# Mutating a helical minibinder against ribosomal protein uS11

The target is bacterial uS11, a protein of the small ribosomal subunit.

Target sequence: MATKKTTKTSAKQTFQPIPNIRLSVSSSFNNTIITANALPSGKVISWTSSGQSGFKGTKKGTPYAATTAMKLLLEKLEPYKPETAEVTVSGAGNGRDAALRAIIGSGIKVLSVRDITPLPHNGTRAKKARRV

Starting binder sequence: DHGMLRILENLLRAFENGEMEELLLTADELEDMEDTFQDVLDEVEEELEDADDEERPYLERERRAIRQILAHVRRRRAQQ

This is the structural model for those sequences.
């Protein structure tokens, strides 16, 4: 008897090409969270975190865990055939730079990298008009 | 951290709009998601202890968004 029970993916998805994506990386002390959005719609098409590296606790905050998580996300994105990415990074954790390096090495063309980590404080820094 | 808030609110909208169902997350991925967002919630609560008046509203929005995301994740795990 032939083994005909190849489990086809039961996914309802037809993977339409999504050539332009946004990758958003946010890093905290113990976690790196990564989302992928289709552009221009902004629809979330994938998600991962450093917890998917298999580590727990403080080891999820390591560069290695963040790199592993980003590589898994990039594998999930392959059916969409992404060509370009806008990248946004934020947070002070150690994983964001590691995740960014994984994106840069991936073959997706990085069009921009924005670091939107807020300034740590709003001290009283009044400045006269700049651009003398 | 306004970048974290933006990610959290975009994820919350994705749950509310049904987009997260399209991701076909496994039980292990949902467990990881719950653990991750609980850790992030704990970190936000620690930051709130020392937040100044300018950071506090953003951290409170982060906390609210994370709690709502966790509610969605826990509901989906209960369905499995």
């Amino acid at each position: 008897m032939a083994t005909k029970k190849t489990t086809k993916t039961s996914a309802k998805q037809t993977f339409q090409p999504i050539p332009n994506i946004r990758l958003s990386v946010s890093s905290s002390f113990n976690n790196t969270i990564i989302t992928a959005n289709a552009l221009p719609s902004g629809k979330v098409i994938s998600w991962t975190s450093s917890g998917q590296s298999g580590f727990k606790g403080t080891k999820k905050g390591t560069p290695y865990a963040a790199t592993t998580a980003m590589k898994l996300l990039l594998e999930k994105l392959e059916p969409y055939k992404p060509e370009t990415a806008e990248v946004t990074v934020s947070g002070a954790g150690n994983g964001r730079d590691a995740a960014l390096r994984a994106i840069i090495g991936s073959g997706i063309k990085v069009l921009s990298v924005r670091d939107i980590t807020p300034l740590p404080h709003n001290g009283t820094r009044a400045k006269k008009a700049r651009r003398v | 951290d306004h970048g974290m808030l933006r990610i959290l609110e975009n994820l919350l909208r994705a749950f509310e709009n049904g987009e997260m169902e399209e991701l076909l997350l496994t039980a292990d991925e949902l467990e990881d998601m719950e653990d991750t967002f609980q850790d992030v919630l704990d970190e936000v609560e620690e930051e709130l202890e020392d937040a100044d008046d300018e950071e506090r509203p953003y951290l409170e929005r982060e906390r609210r968004a994370i709690r709502q995301i966790l509610a969605h994740v826990r509901r989906r795990r209960a369905q499995q």

The site lies mostly on the target's strands, where small polar residues (S24, S26, T35, S49, S90) accompany hydrophobic ones (I33, I45, W47). Target loops add S28, N30, K43, V44 and I116, and a helix supplies K60. The 80-residue binder meets this surface mainly with its first three helices.

All structures and binding effects here are computed, not measured. Each mutant is built on the baseline, the best design so far, and compared with it. Mutations are always in the binder, and target residues are labelled as such.

## 1. D1Q, D35E, E43W, E54N

E43, in helix 3, hydrogen-bonds to target S28 and N30. D1 and D35 graze the target, and E54 has no lasting contact. With these mutations, binding is expected to decrease relative to the baseline.

E35 gains a salt bridge to target K56, but W43 finds no steady partner. Losing the glutamate's hydrogen bonds may outweigh the new ion pair.

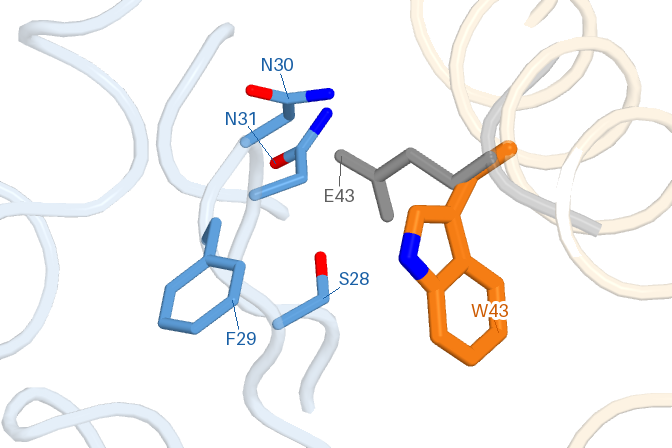
E43W beside target S28, F29, N30 and N31, with the old side chain gray, the new one orange and target residues blue. Dashes in these pictures mark polar contacts in a single prediction; the discussion ignores those that don't recur across predictions.

## 2. H2N, L23I, M33F, E54A

L23, in helix 2, rests on target I45 and S46, and M33, in helix 3, on target W47. H2 brushes target P118, while E54 is free. The mutations are predicted to strengthen binding, and this mutant becomes the baseline.

The binder shifts, setting I23 against target V44 and I45, while L24 and T36 join F33 around target W47. A rigid phenyl ring plausibly suits that indole better than flexible methionine, although no mutation is isolated here.

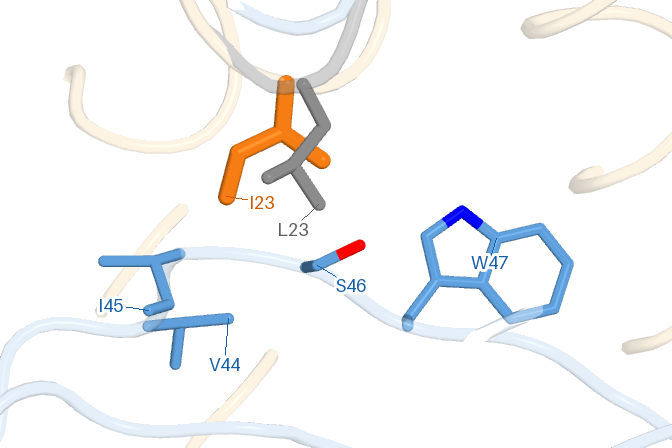
L23I with target V44, I45, S46 and W47.

## 3. M4H, E22M

M4, in helix 1, lies against target S26 and I33, and E22, in helix 2, forms a salt bridge with target K43. With both replaced, modelled binding appears greatly diminished.

The pose moves and the bridge disappears. H4 hydrogen-bonds to target S26 and the S28 backbone, but these bonds may not repay the cost of burying a polar ring.

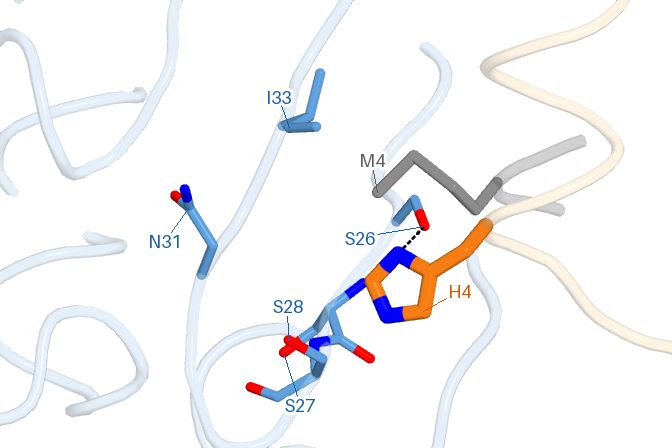
M4H with target S26, S27, S28 and I33.

## 4. G3S, L25I, V40I, E47D

Loop residue L25 contacts target T9 and K12, while G3, V40 and E47 only skim the surface. The predicted outcome against the baseline is a loss.

In a shifted pose, S3 meets target S90 and I116, I40 meets target I33, and D47 pairs with target K127. I25 lets go of the target's N-terminal segment, which may cost more than these additions bring.

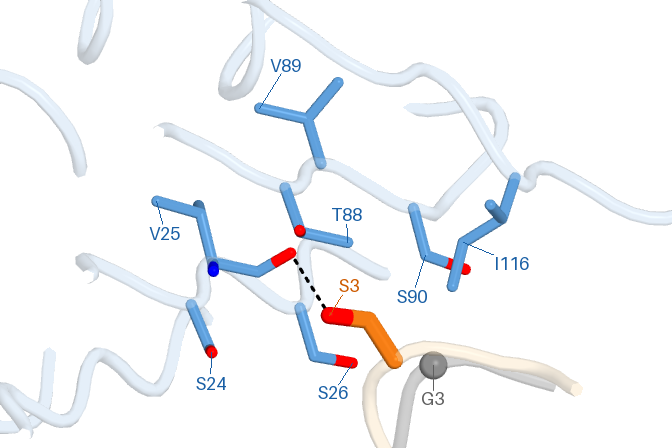
G3S with target S26, T88, S90 and I116.

## 5. G3Q, E22D

G3, in helix 1, lightly touches target S26, S90 and I116, and E22 pairs with target K43. Once both are mutated, binding is expected to stay about level, so the baseline stands.

Q3 hydrogen-bonds to target T88 and the V25 backbone, while the shorter D22 loses the salt bridge. The effects may cancel, or both may be small.

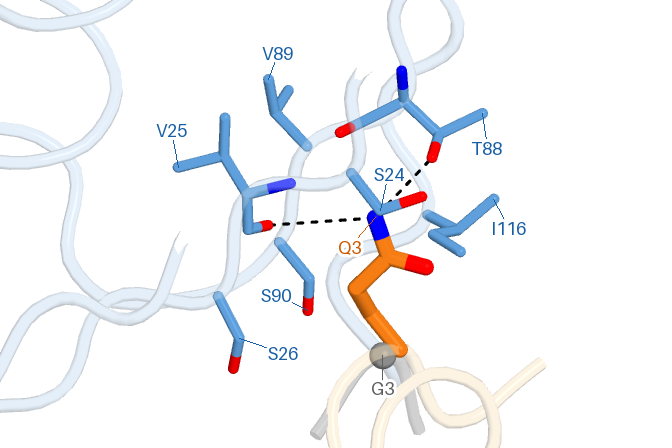
G3Q with target V25, S26, T88, S90 and I116.

## 6. F33M, F37Y, V40H, E55S

F33 and F37 both lean on target W47. V40 grazes target N31 and I33, and E55 grazes target P120 and R125. This set is predicted to weaken binding.

Y37 adds a hydrogen bond to target W47, and M33 still touches that ring. However, the binder moves, L24 leaves the ring and L11 leaves target T35. A looser hydrophobic cluster is a likely cause.

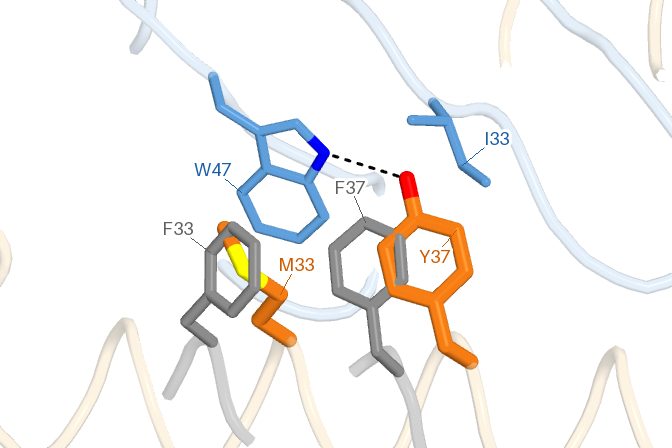
F37Y and F33M with target I33 and W47.

## 7. A14R, L24Y

A14, in helix 1, sits against target V44, and loop residue L24 against target W47. With these mutations present, computed binding appears sharply diminished.

No reliable pose emerges. Either larger side chain could crowd a close hydrophobic contact, but this is conjecture.

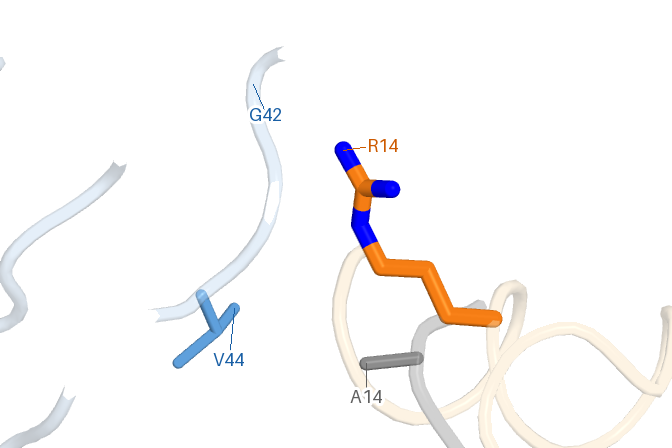
A14R with target G42 and V44.

## 8. M4R, T36Y

M4 covers target S26 and I33. T36, in helix 3, touches target W47 and hydrogen-bonds to target S49. Relative to the baseline, the predicted result is a large loss.

R4 and Y36 make only glancing contacts, and the hydrogen bond is gone. Arginine's charge and tyrosine's bulk probably fit poorly against these strands.

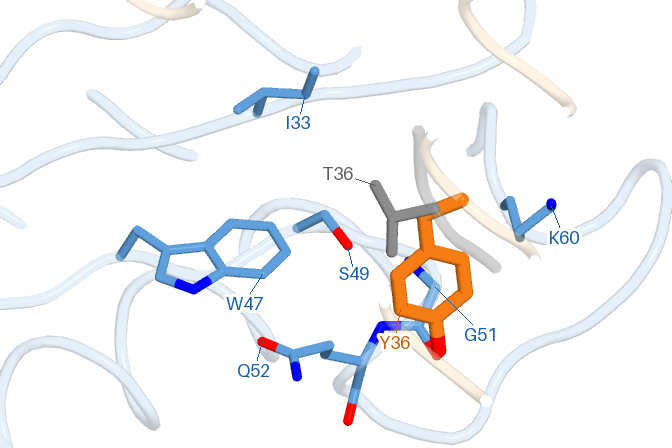
T36Y with target I33, W47, S49 and Q52.

## 9. G3Y, E29Y, D32V, E43M

E43 hydrogen-bonds to target S28 and lies against target N30. G3 and D32 make faint contacts, and E29 has no steady one. Binding is expected to fall far below the baseline.

The binder cannot be placed with confidence, so contacts offer no explanation.

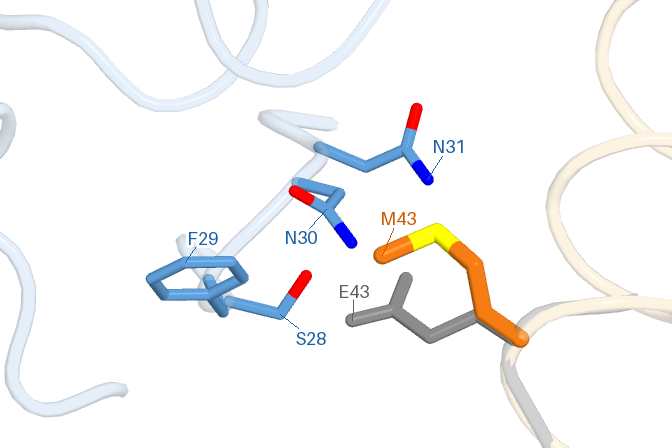
E43M, laid onto the earlier pose, with target S28, F29, N30 and N31.

## 10. G3N, D39Q, E43Y, D52Q

D39 and D52 form salt bridges with target K60 and R125, respectively. E43 bonds to target S28, and G3 skims target S90. The mutations are predicted to leave binding about unchanged and are not kept.

After a shift, Q39 hydrogen-bonds to target K60, N3 bonds to target S90 and the V25 backbone, and Y43 reaches target R130 and V132. These contacts may compensate for those the acids made.

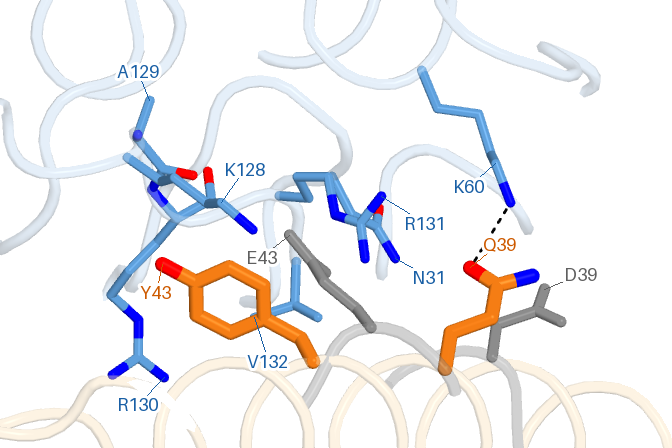
E43Y and D39Q with target N31, K60, R130 and V132.

## 11. G3S, I23M, E29T, D32N

I23 nestles against target V44 and I45. G3 and D32 touch the target lightly, and E29 is unpaired. In this mutant, modelled binding appears much diminished.

S3 and N32 gain packing, but the binder repositions, M23 leaves the hydrophobic patch and E22 loses its salt bridge. Branched isoleucine may anchor helix 2 better than methionine.

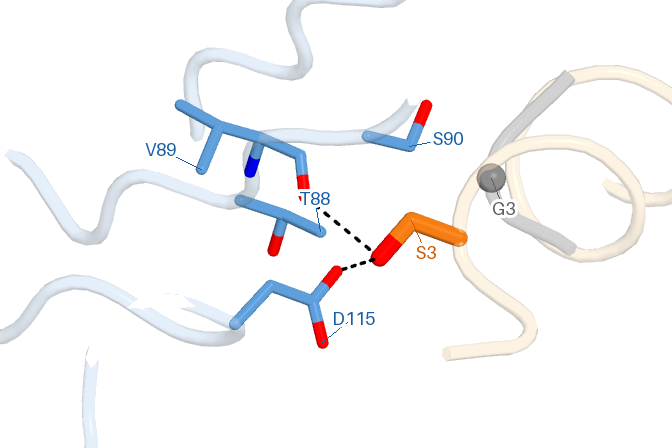
G3S with target T88, V89, S90 and D115.

## 12. G3I, E29D, V40F, E47L

G3 brushes target S26, S90 and I116, V40 brushes target N31 and I33, and E47 just reaches target G123. E29 has no partner. The computed outcome against the baseline is a heavy loss.

I3 and F40 both settle against the target, but the pose changes and I7 moves from target S26 to I33. The added bulk may displace the helices.

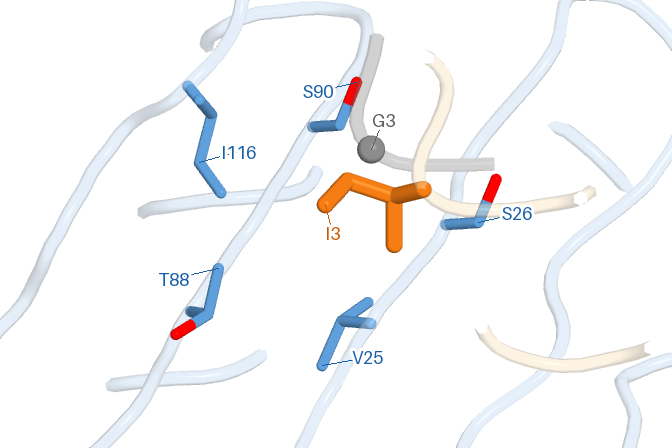
G3I with target S26, T88, S90 and I116.

## 13. R6Q, E9Q, F33M, E47A

Of these residues, only F33 has a firm contact, with target W47. With the mutations in place, binding is expected to decrease.

M33 keeps that contact, but L24 and T36 lose their hold on the ring, and L11 moves onto it from target T35. The resemblance to mutant 6 suggests that phenylalanine organizes the surrounding packing.

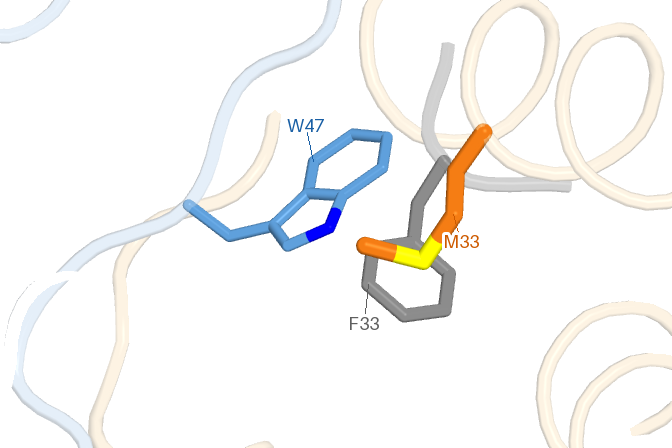
F33M with target W47.

## 14. M4Y, E19Y

M4 contacts target S26 and I33, and E19, in helix 2, lies along target K43. The pair of tyrosines is predicted to weaken binding greatly.

There is no trustworthy pose to inspect. A poor fit at position 4 would agree with earlier mutants, but E19Y could also be responsible.

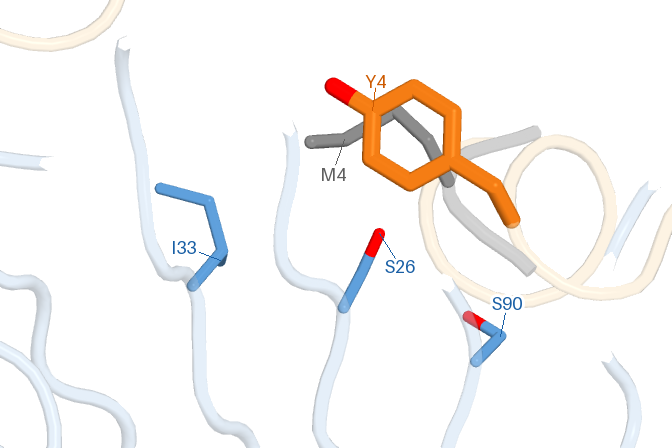
M4Y, laid onto the earlier pose, with target S26, I33 and S90.

## 15. F33M, E34H, D52S, E55D

F33 rests on target W47, and D52 pairs with target R125. E55 grazes target P120 and R125, while E34 is free. With these changes, predicted binding appears diminished.

S52 loses the salt bridge, and L11, L24 and T36 change contacts just as in mutant 13. F33M is the only mutation the two share, making it the likely cause.

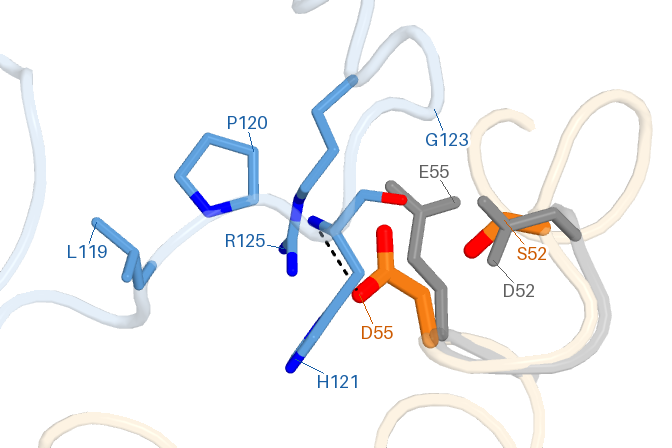
E55D and D52S, with the old binder laid onto the new pose, near target P120 and R125.

## 16. M4V, E22S, L24M, D32T

M4 sits on target S26 and I33, E22 pairs with target K43, and L24 contacts target W47, which D32 also brushes. Compared with the baseline, the predicted outcome is a large loss.

The pose is too uncertain to interpret, though the mutations may disturb two packing sites at once.

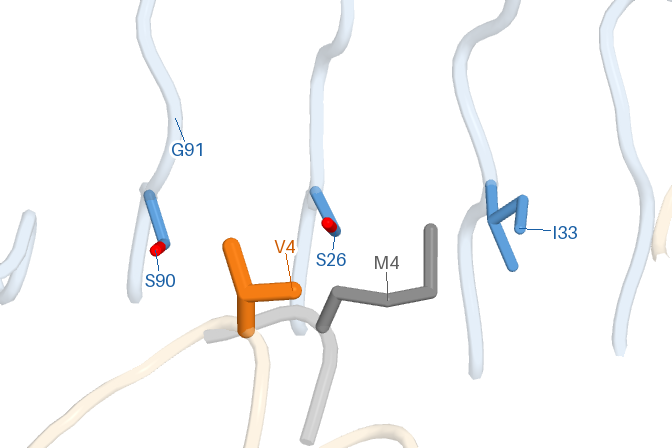
M4V with target S26, I33, S90 and G91.

## 17. L25R, L59K

L25 lies against target T9 and K12, while L59, in helix 4, has no steady target contact. With both mutations, binding is expected to increase, and this mutant becomes the baseline.

R25 hydrogen-bonds to target Q13, and a long polar side chain plausibly suits this polar segment better than leucine. K59 stays off the interface, although an indirect contribution remains possible.

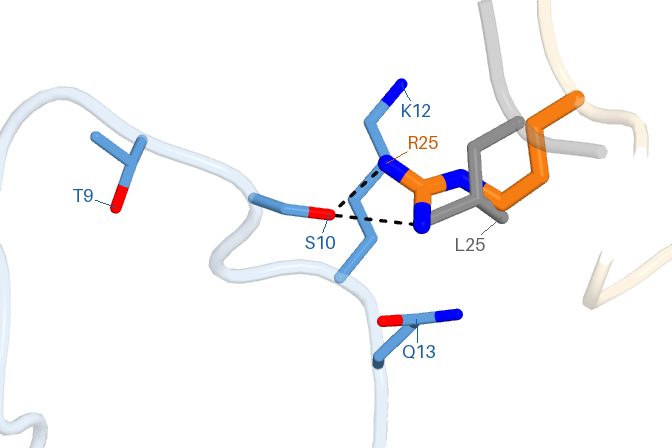
L25R with target T9, S10, K12 and Q13.

## 18. R25S, F33W

R25 bonds to target Q13, and F33 adjoins target W47. These mutations are predicted to weaken binding severely.

S25 has no lasting contact. W33 touches target W47 and Q52, but in the shifted pose T36 leaves target W47 and V40 leaves target I33. Both the lost hydrogen bond and an oversized ring may contribute.

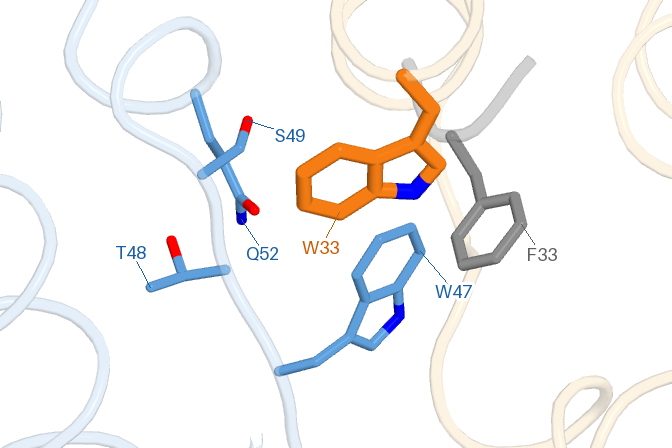
F33W with target W47, T48, S49 and Q52.

## 19. G3Y, V40F, A54N, P57T

In this baseline, V40 rests on target I33. G3 skims target S90 and I116, A54 skims target T124, and P57 is free. With the mutations present, modelled binding appears strongly diminished.

Y3 lies against target T88 and I116, and F40 still meets target I33. These contacts do not explain the drop, though mutant 12 also combines bulky residues at positions 3 and 40.

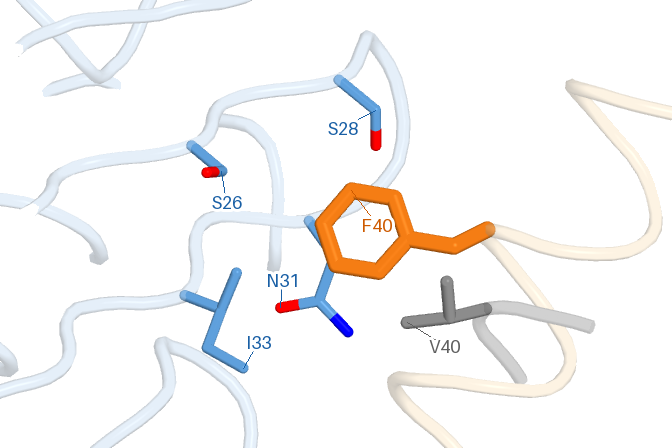
V40F with target S26, S28, N31 and I33.

## The best design and what the predictions favor

Mutant 17 is the best design and is predicted to bind far better than the start, with a confidently modelled interface. It carries H2N, L23I, M33F and E54A from mutant 2, plus L25R and L59K.

Final binder sequence: DNGMLRILENLLRAFENGEMEEILRTADELEDFEDTFQDVLDEVEEELEDADDAERPYKERERRAIRQILAHVRRRRAQQ

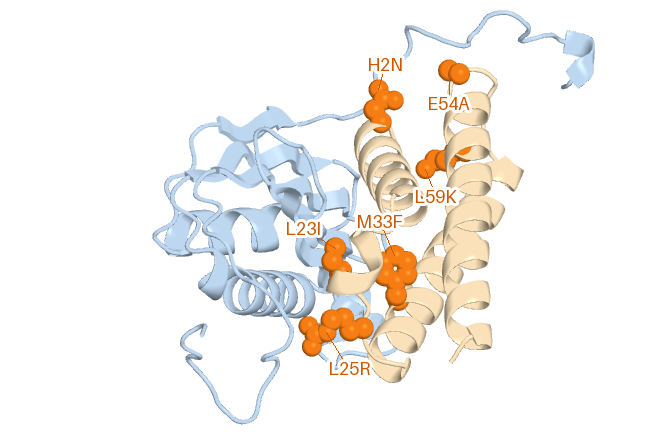
The final complex, with the target pale blue, the binder pale orange and side chains that differ from the start as orange spheres.

The predictions favor a cluster of L24, F33, T36 and F37 around target W47. Every mutant combines mutations, so single-position preferences are inferences, but phenylalanine at 33 has repeated support over methionine. Nearby, the favored design has a small residue at 14 and a branched hydrophobic one at 23 for the patch at target V44 and I45. Helix 1 lays nonpolar M4, I7 and L11 across the target's strands, and every mutant replacing M4 is predicted to fare far worse.

Polar contacts complete the modelled interface: a small hydroxyl side chain at 36 for target S49, arginine at 25 for target Q13, and acids at 39 and 43 for target K60 and the S28–N30 loop. The acids appear replaceable when other contacts compensate.

The predictions disfavor methionine or tryptophan at 33, bulky residues at 3 and 40 together, and mutants that enlarge 14, 24 or 36. Extra contacts tend to bring no predicted benefit when the existing packing is displaced to make them.